Researcher: The target is amphibian Centromere protein M: MSVLKPFDKMPVLNMATVLFVGTDESCMEQLAEAMMKESKTFDVKIHLAKSLPLPAEKDHLRPRIDLIVFLINLQSQLSFTTVVSSLSHVDASFFLGKVCFLATGGGQMKHTIVEMPTVKKLADSYLSILLFSELNLHDVI

The starting antibody Fv is: VH: EVQLVESGGGLVQPGGSLRLSCAASGFTIRYAFMTWVRQAPGKGLEWVSVIFLGGNTDYADSVKGRFTISRHNSKNTLFLQMNSLRAEDTAVYYCARAGSAFAMDVWGQGTTVTVSS VL: DIQMTQSPSSLSASVGDRVTITCRASQSVYSFLNWYQQKPGKAPKLLIFAVSNLQTGAPSRFSGSGSGTDFTLTISSLQPEDFATYYCQQGNIFSPWTFGQGTKLEIK

Predicted structure:
Amino acid sequence: MSVLKPFDKMPVLNMATVLFVGTDESCMEQLAEAMMKESKTFDVKIHLAKSLPLPAEKDHLRPRIDLIVFLINLQSQLSFTTVVSSLSHVDASFFLGKVCFLATGGGQMKHTIVEMPTVKKLADSYLSILLFSELNLHDVI
Amino acid sequence: EVQLVESGGGLVQPGGSLRLSCAASGFTIRYAFMTWVRQAPGKGLEWVSVIFLGGNTDYADSVKGRFTISRHNSKNTLFLQMNSLRAEDTAVYYCARAGSAFAMDVWGQGTTVTVSS
Amino acid sequence: DIQMTQSPSSLSASVGDRVTITCRASQSVYSFLNWYQQKPGKAPKLLIFAVSNLQTGAPSRFSGSGSGTDFTLTISSLQPEDFATYYCQQGNIFSPWTFGQGTKLEIK
């Protein structure tokens, strides 16, 4: 198994590569499309993975990863446990400003399957930004 | 070369206090998970405490409320303040860096704490 | 707290043998399972991290496997320098971290 490290490959000028990691591929595809449309100063390329480590063939072929976004669906324990397990395959140096957590499915925040304090502790422990979506991305399609 | 060097161990009476230091070189402790592990004579390894990247901390139940982990980033030094020491705290104390999966990939050589009357 | 139980507590084996040490967690530790070697009078040394990743500088005869609660360290062909005590450790961020009680390996 490989551990994802920052600066492990040559950079591409005027391009940033973002890796989305999460179990909801359809949700990630929509978010990625929105993110690429909003970029104006450089190219943003989005790679999607359901979990880490990446399959060996994809890990070999990928560009350098500049940012990892972990998507946690608060209504899915599987989403949460998959993200937690994936973190064990990320080098500690990535968490120095190259990781973001995005929590989804918490529109009312009451009675979520994954508790928000748990997600907050995870993000704080990794010194990583935690962002929220008040919209259920599945419902907005 | 990545290295950790502990100091501050010694003989102390029950109820006393000690502060252990761990000097890091070859990396910046601000950007690492740092931990303390102890080993009583003839016994196995026991995790003591961690300080995470965000500065939040956690402790083994056996030391919670008595021990405090901290770091001084400009000195590149990790500390363990040990109060209300007990005989069962007698051990070699190791400083360690935790990496992926919170595996401890760098260890010091340890400093010995003996608590006896 | 998550209890880590190693088996066996000690064993003897001959040079060239395949050796297996197991570690069982009282609840899931995900992939936060690591293996260490400790020789007498020395600090522990990381061998395997995140279940199956060989640490840089560790001999390739060491391998790890398992998932969830059941994990195994394997030495494919035992060498004389492998005399040591071996520990598993879980690093679940939501629980105090714990080590197994250790497995003493004697070469003979």

How does it sit?

Modeller: Every structure and binding effect here is computed, not measured. Numbering runs sequentially along each chain. Heavy-chain F33, L53 and F102 gather around target Y126, while heavy-chain F52 and N56 meet target S125. Light-chain Y30, S31 and F32 lie along the target helix spanning T81 to S88, and light-chain I93 and F94 reach target L122.

Researcher: Is heavy-chain F52W with light-chain I93T/F94W a gain-of-affinity combination?

Modeller: No, it sharply reduces predicted affinity. Heavy-chain W52 still meets target S125, and light-chain W94 adds a hydrogen bond to the target T118 backbone. But light-chain T93 only grazes the surface isoleucine covers, and the heavy chain loses contacts with target S88, V90 and A92.

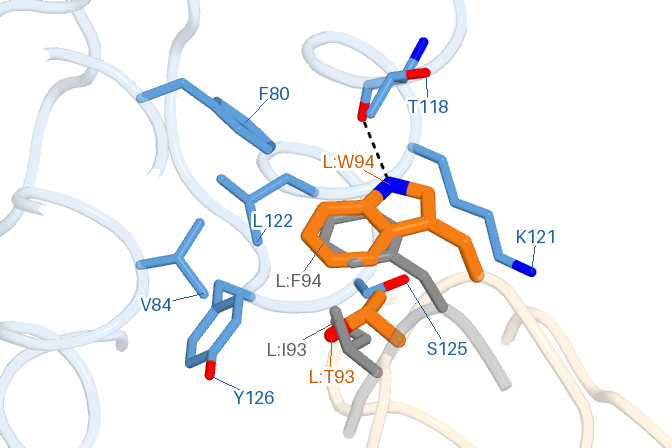
Light-chain I93T/F94W near target T118, L122 and S125, with old side chains gray, new ones orange and target residues blue. Each close-up shows one of several predicted models, with close polar atoms joined by dashes; a bond that most other predictions lack is treated as absent in the text.

Researcher: Does heavy-chain F33L with light-chain S52F/F94W still hold onto the target as well?

Modeller: No, it is predicted to hold far less well. It alters the rings lying against target Y126 and F80, plus a peripheral serine. No reliable pose emerges to show which matters.

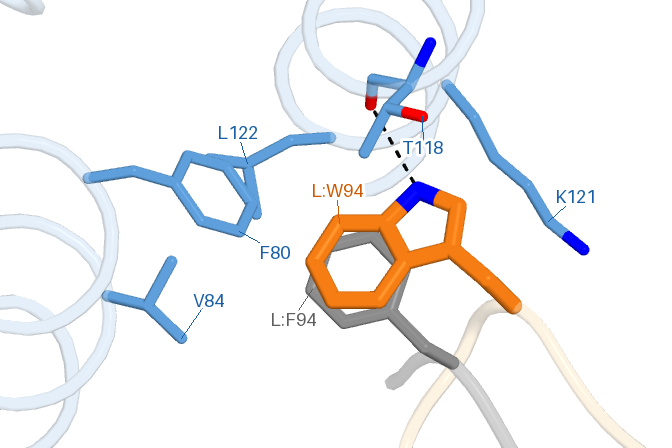
Light-chain F94W beside target F80, V84, T118 and L122.

Researcher: Does heavy-chain R30P/F52N bind more tightly or more loosely than the parent sequence?

Modeller: Much more loosely, by prediction. The ring against target S125 goes, and proline may distort a loop that only brushes target L127 at that position. The new contacts are uncertain.

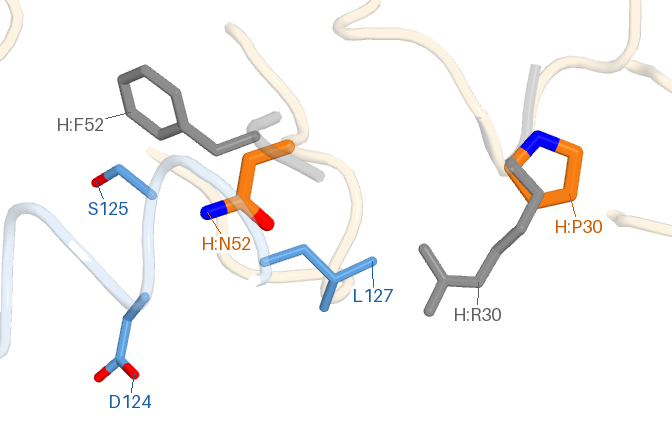
Heavy-chain R30P/F52N near target D124, S125 and L127.

Researcher: Determine whether binding rises after heavy-chain G54N/N56F/S100Y.

Modeller: No, computed binding falls steeply. The candidate replaces small side chains that hydrogen-bond to target S125 and the V90 backbone, along with a flexible glycine. Crowding is plausible, but there is no dependable pose to confirm it.

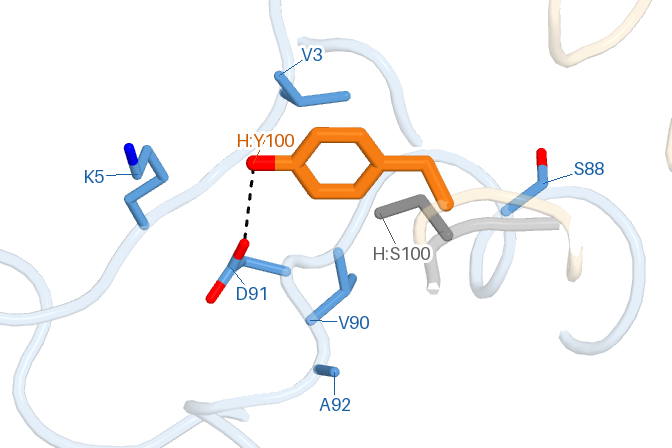
Heavy-chain S100Y beside target S88, V90 and A92.

Researcher: Is light-chain F32Y a gain-of-affinity substitution?

Modeller: Yes, predicted affinity improves, and this becomes the parent sequence. The ring still rests against target V84 and S88, while the residue gains hydrogen bonds to target Y126 and the V84 backbone. Bridging two helices with an added hydroxyl probably outweighs the lost contact between light-chain I93 and target Y126.

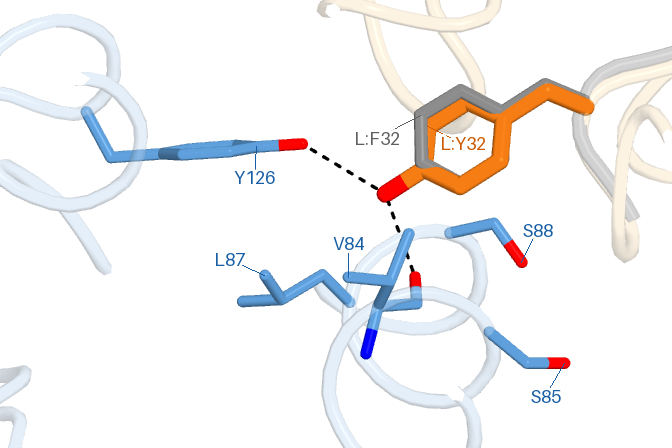
Light-chain F32Y among target V84, S88 and Y126.

Researcher: Does heavy-chain L53Y hold on as well as before?

Modeller: No, its modelled hold is far weaker. Tyrosine still touches target F95, Y126 and L127 and adds a hydrogen bond to the A92 backbone, but loses the backbone-to-backbone bond with target S125. The larger side chain may push the loop out of register.

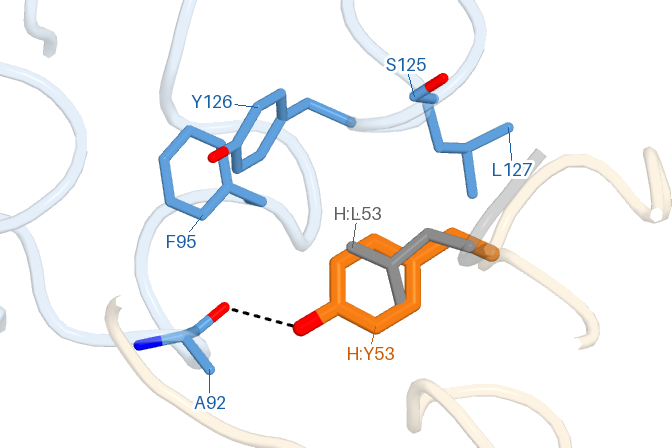
Heavy-chain L53Y beside target A92, F95, S125 and Y126.

Researcher: Is binding tighter or looser with heavy-chain Y31F/F52N?

Modeller: Much looser, in the prediction. The original rings meet target L96 and S125, and the candidate cannot be placed reliably. Heavy-chain F52N recurring in a poor result makes it a suspect, though it is not isolated.

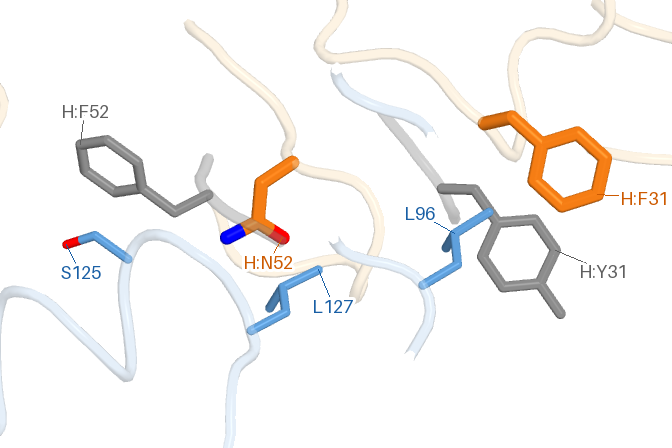
Heavy-chain Y31F/F52N near target L96, S125 and L127.

Researcher: Determine whether binding rises after heavy-chain F33P.

Modeller: No, predicted binding falls. Phenylalanine reaches target A92 and Y126, whereas proline makes no lasting contact. Heavy-chain hydrogen bonds to the target S125 and V90 backbones also go. New contacts, including a salt bridge from heavy-chain D58 to target K121, apparently cannot compensate.

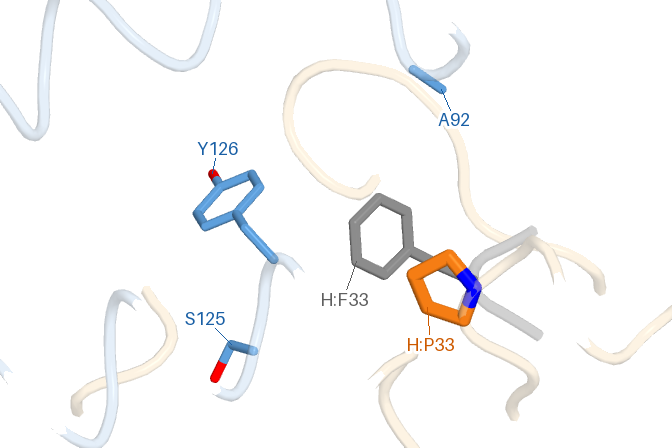
Heavy-chain F33P beside target A92, S125 and Y126.

Researcher: Does heavy-chain Y31N with light-chain Y32F gain affinity?

Modeller: No, predicted affinity is about unchanged, and the parent sequence stays. Heavy-chain N31 still touches target L96, while light-chain F32 keeps its packing but loses its hydrogen bonds. Given the earlier gain from tyrosine, the asparagine may offset a loss, but the contacts do not show how.

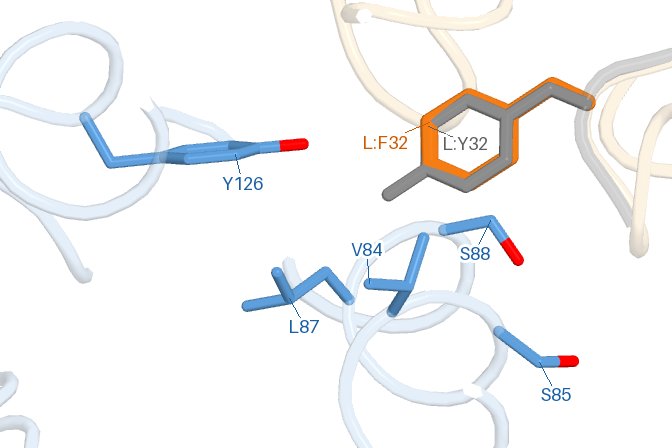
Light-chain Y32F among target V84, S88 and Y126.

Researcher: Does heavy-chain L53F keep its hold on the target?

Modeller: No, it is expected to hold far less well. Like tyrosine, phenylalanine keeps the contacts with target F95, Y126 and L127 yet loses the backbone bond to S125. That points to the ring's bulk or shape as the problem, rather than the hydroxyl.

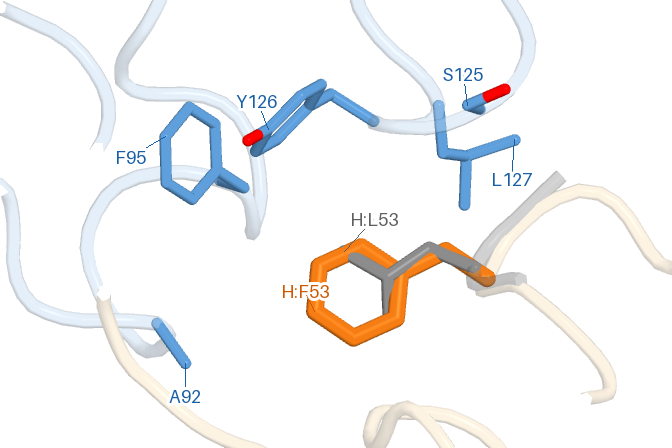
Heavy-chain L53F beside target F95, S125, Y126 and L127.

Researcher: Does heavy-chain F52E/L53G with light-chain I93V bind more tightly or more loosely?

Modeller: Far more loosely, as modelled, with no trustworthy pose. All three substitutions remove nonpolar surface that meets the target around S125, which may explain it, but their shares cannot be separated.

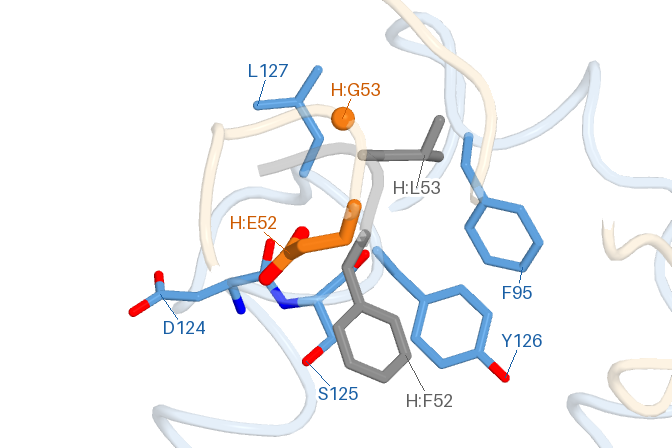
Heavy-chain F52E/L53G laid onto the parent sequence's pose, near target F95, S125 and Y126.

Researcher: Determine whether binding rises after light-chain S31T/N53S.

Modeller: Yes, computed binding rises, and both substitutions carry forward. Where light-chain S31 hydrogen-bonds to target S85, threonine nestles against it and bonds to its backbone and to target S88. Light-chain position 53 stays peripheral. Light-chain Y32 also gains a bond to the target S88 backbone, and light-chain I93 regains target Y126. Threonine looks the likelier contributor, but the pair is not separated.

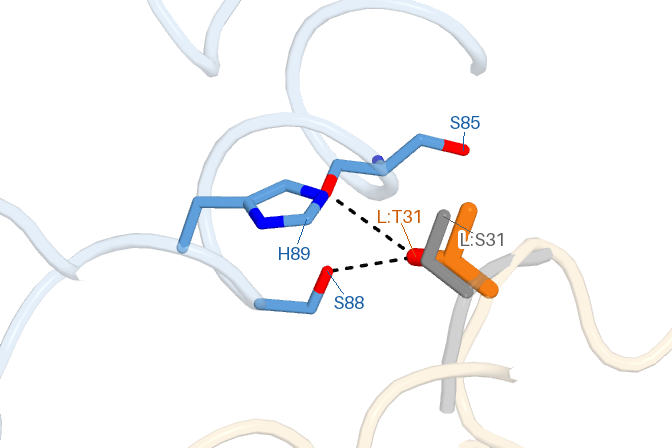
Light-chain S31T beside target S85, S88 and H89.

Researcher: Is heavy-chain N56L with light-chain Y30F/A50T a gain-of-affinity combination?

Modeller: No, predicted affinity drops sharply. Heavy-chain L56 touches target D124 but cannot make asparagine's hydrogen bond to target S125, and heavy-chain L53 loses its backbone bond there too. Light-chain F30 keeps its contacts and light-chain T50 meets target H89, so the heavy-chain losses seem the likelier cause.

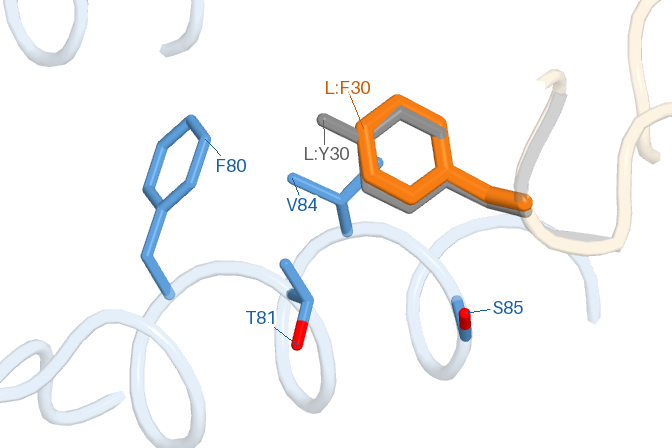
Light-chain Y30F beside target T81, V84 and S85.

Researcher: Does heavy-chain Y31K with light-chain T31D/I93V still hold on as well?

Modeller: Yes, and even better by prediction, so it becomes the parent sequence. Heavy-chain K31 retains contact with target L96. Light-chain D31 trades bonds to target S85 and S88 for packing and a hydrogen bond with H89, a suitable partner for a carboxylate. Light-chain V93 keeps target L122 and S125, leaving Y126 for K121. No single substitution can take the credit.

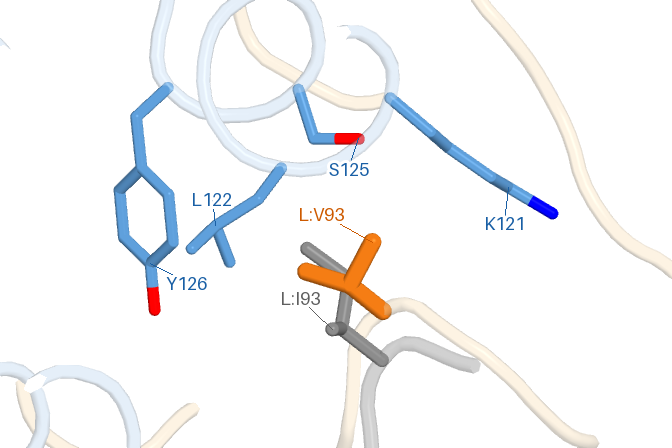
Light-chain I93V among target K121, L122, S125 and Y126.

Researcher: Is heavy-chain F102Y with light-chain S53K/F94Y tighter or looser than the parent sequence?

Modeller: Much looser, by prediction. Hydroxyls are added to rings that sit against target Y126, F80 and L122, and a charge appears near target V3. Burying unpaired polar groups could be costly, though the pose is too uncertain to tell.

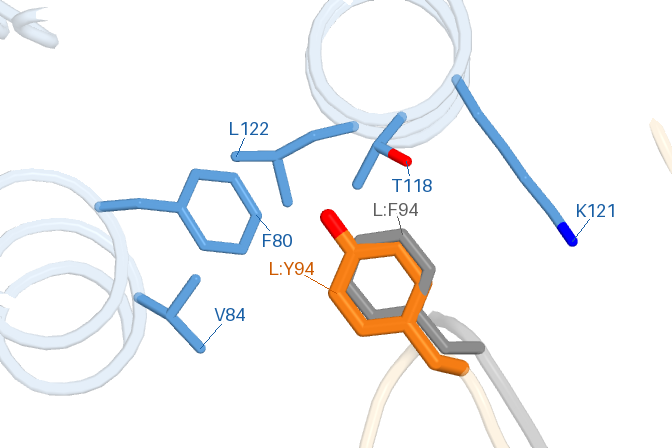
Light-chain F94Y beside target F80, T118, K121 and L122.

Researcher: Which design is best overall?

Modeller: The one carrying heavy-chain Y31K and light-chain S31D/F32Y/N53S/I93V. It is predicted to bind far better than the start, with a confidently modelled interface: VH: EVQLVESGGGLVQPGGSLRLSCAASGFTIRKAFMTWVRQAPGKGLEWVSVIFLGGNTDYADSVKGRFTISRHNSKNTLFLQMNSLRAEDTAVYYCARAGSAFAMDVWGQGTTVTVSS VL: DIQMTQSPSSLSASVGDRVTITCRASQSVYDYLNWYQQKPGKAPKLLIFAVSSLQTGAPSRFSGSGSGTDFTLTISSLQPEDFATYYCQQGNVFSPWTFGQGTKLEIK

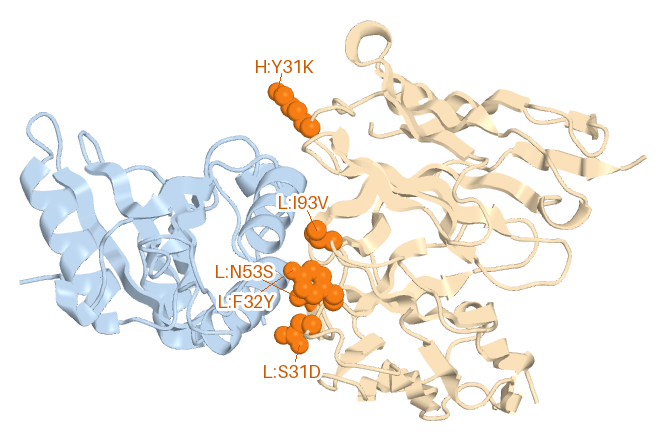
The whole final complex, with the target pale blue, the binder pale orange and side chains that differ from the start as orange spheres.

Researcher: What does this target want from a binder?

Modeller: The predictions favor nonpolar packing around target S125 and Y126, secured by hydrogen bonds. On the heavy chain, that means rings at 33, 52 and 102, leucine at 53 with its backbone bond intact, and small polar N56 and S100. Of these, only positions 33 and 53 are backed by single substitutions.

On the light chain, they favor Y32 bridging target V84 and Y126, with phenylalanine retained at 94. Grouped substitutions also support a small polar or acidic residue at light-chain 31 and valine or isoleucine at 93. Heavy-chain 31 appears tolerant, reaching target L96 as tyrosine, asparagine or lysine.

They disfavor aromatics at heavy-chain 53 and proline at heavy-chain 33 and, less certainly, replacing heavy-chain F52 or enlarging light-chain F94. Above all, they discourage trading the backbone bond to target S125 for new contacts elsewhere.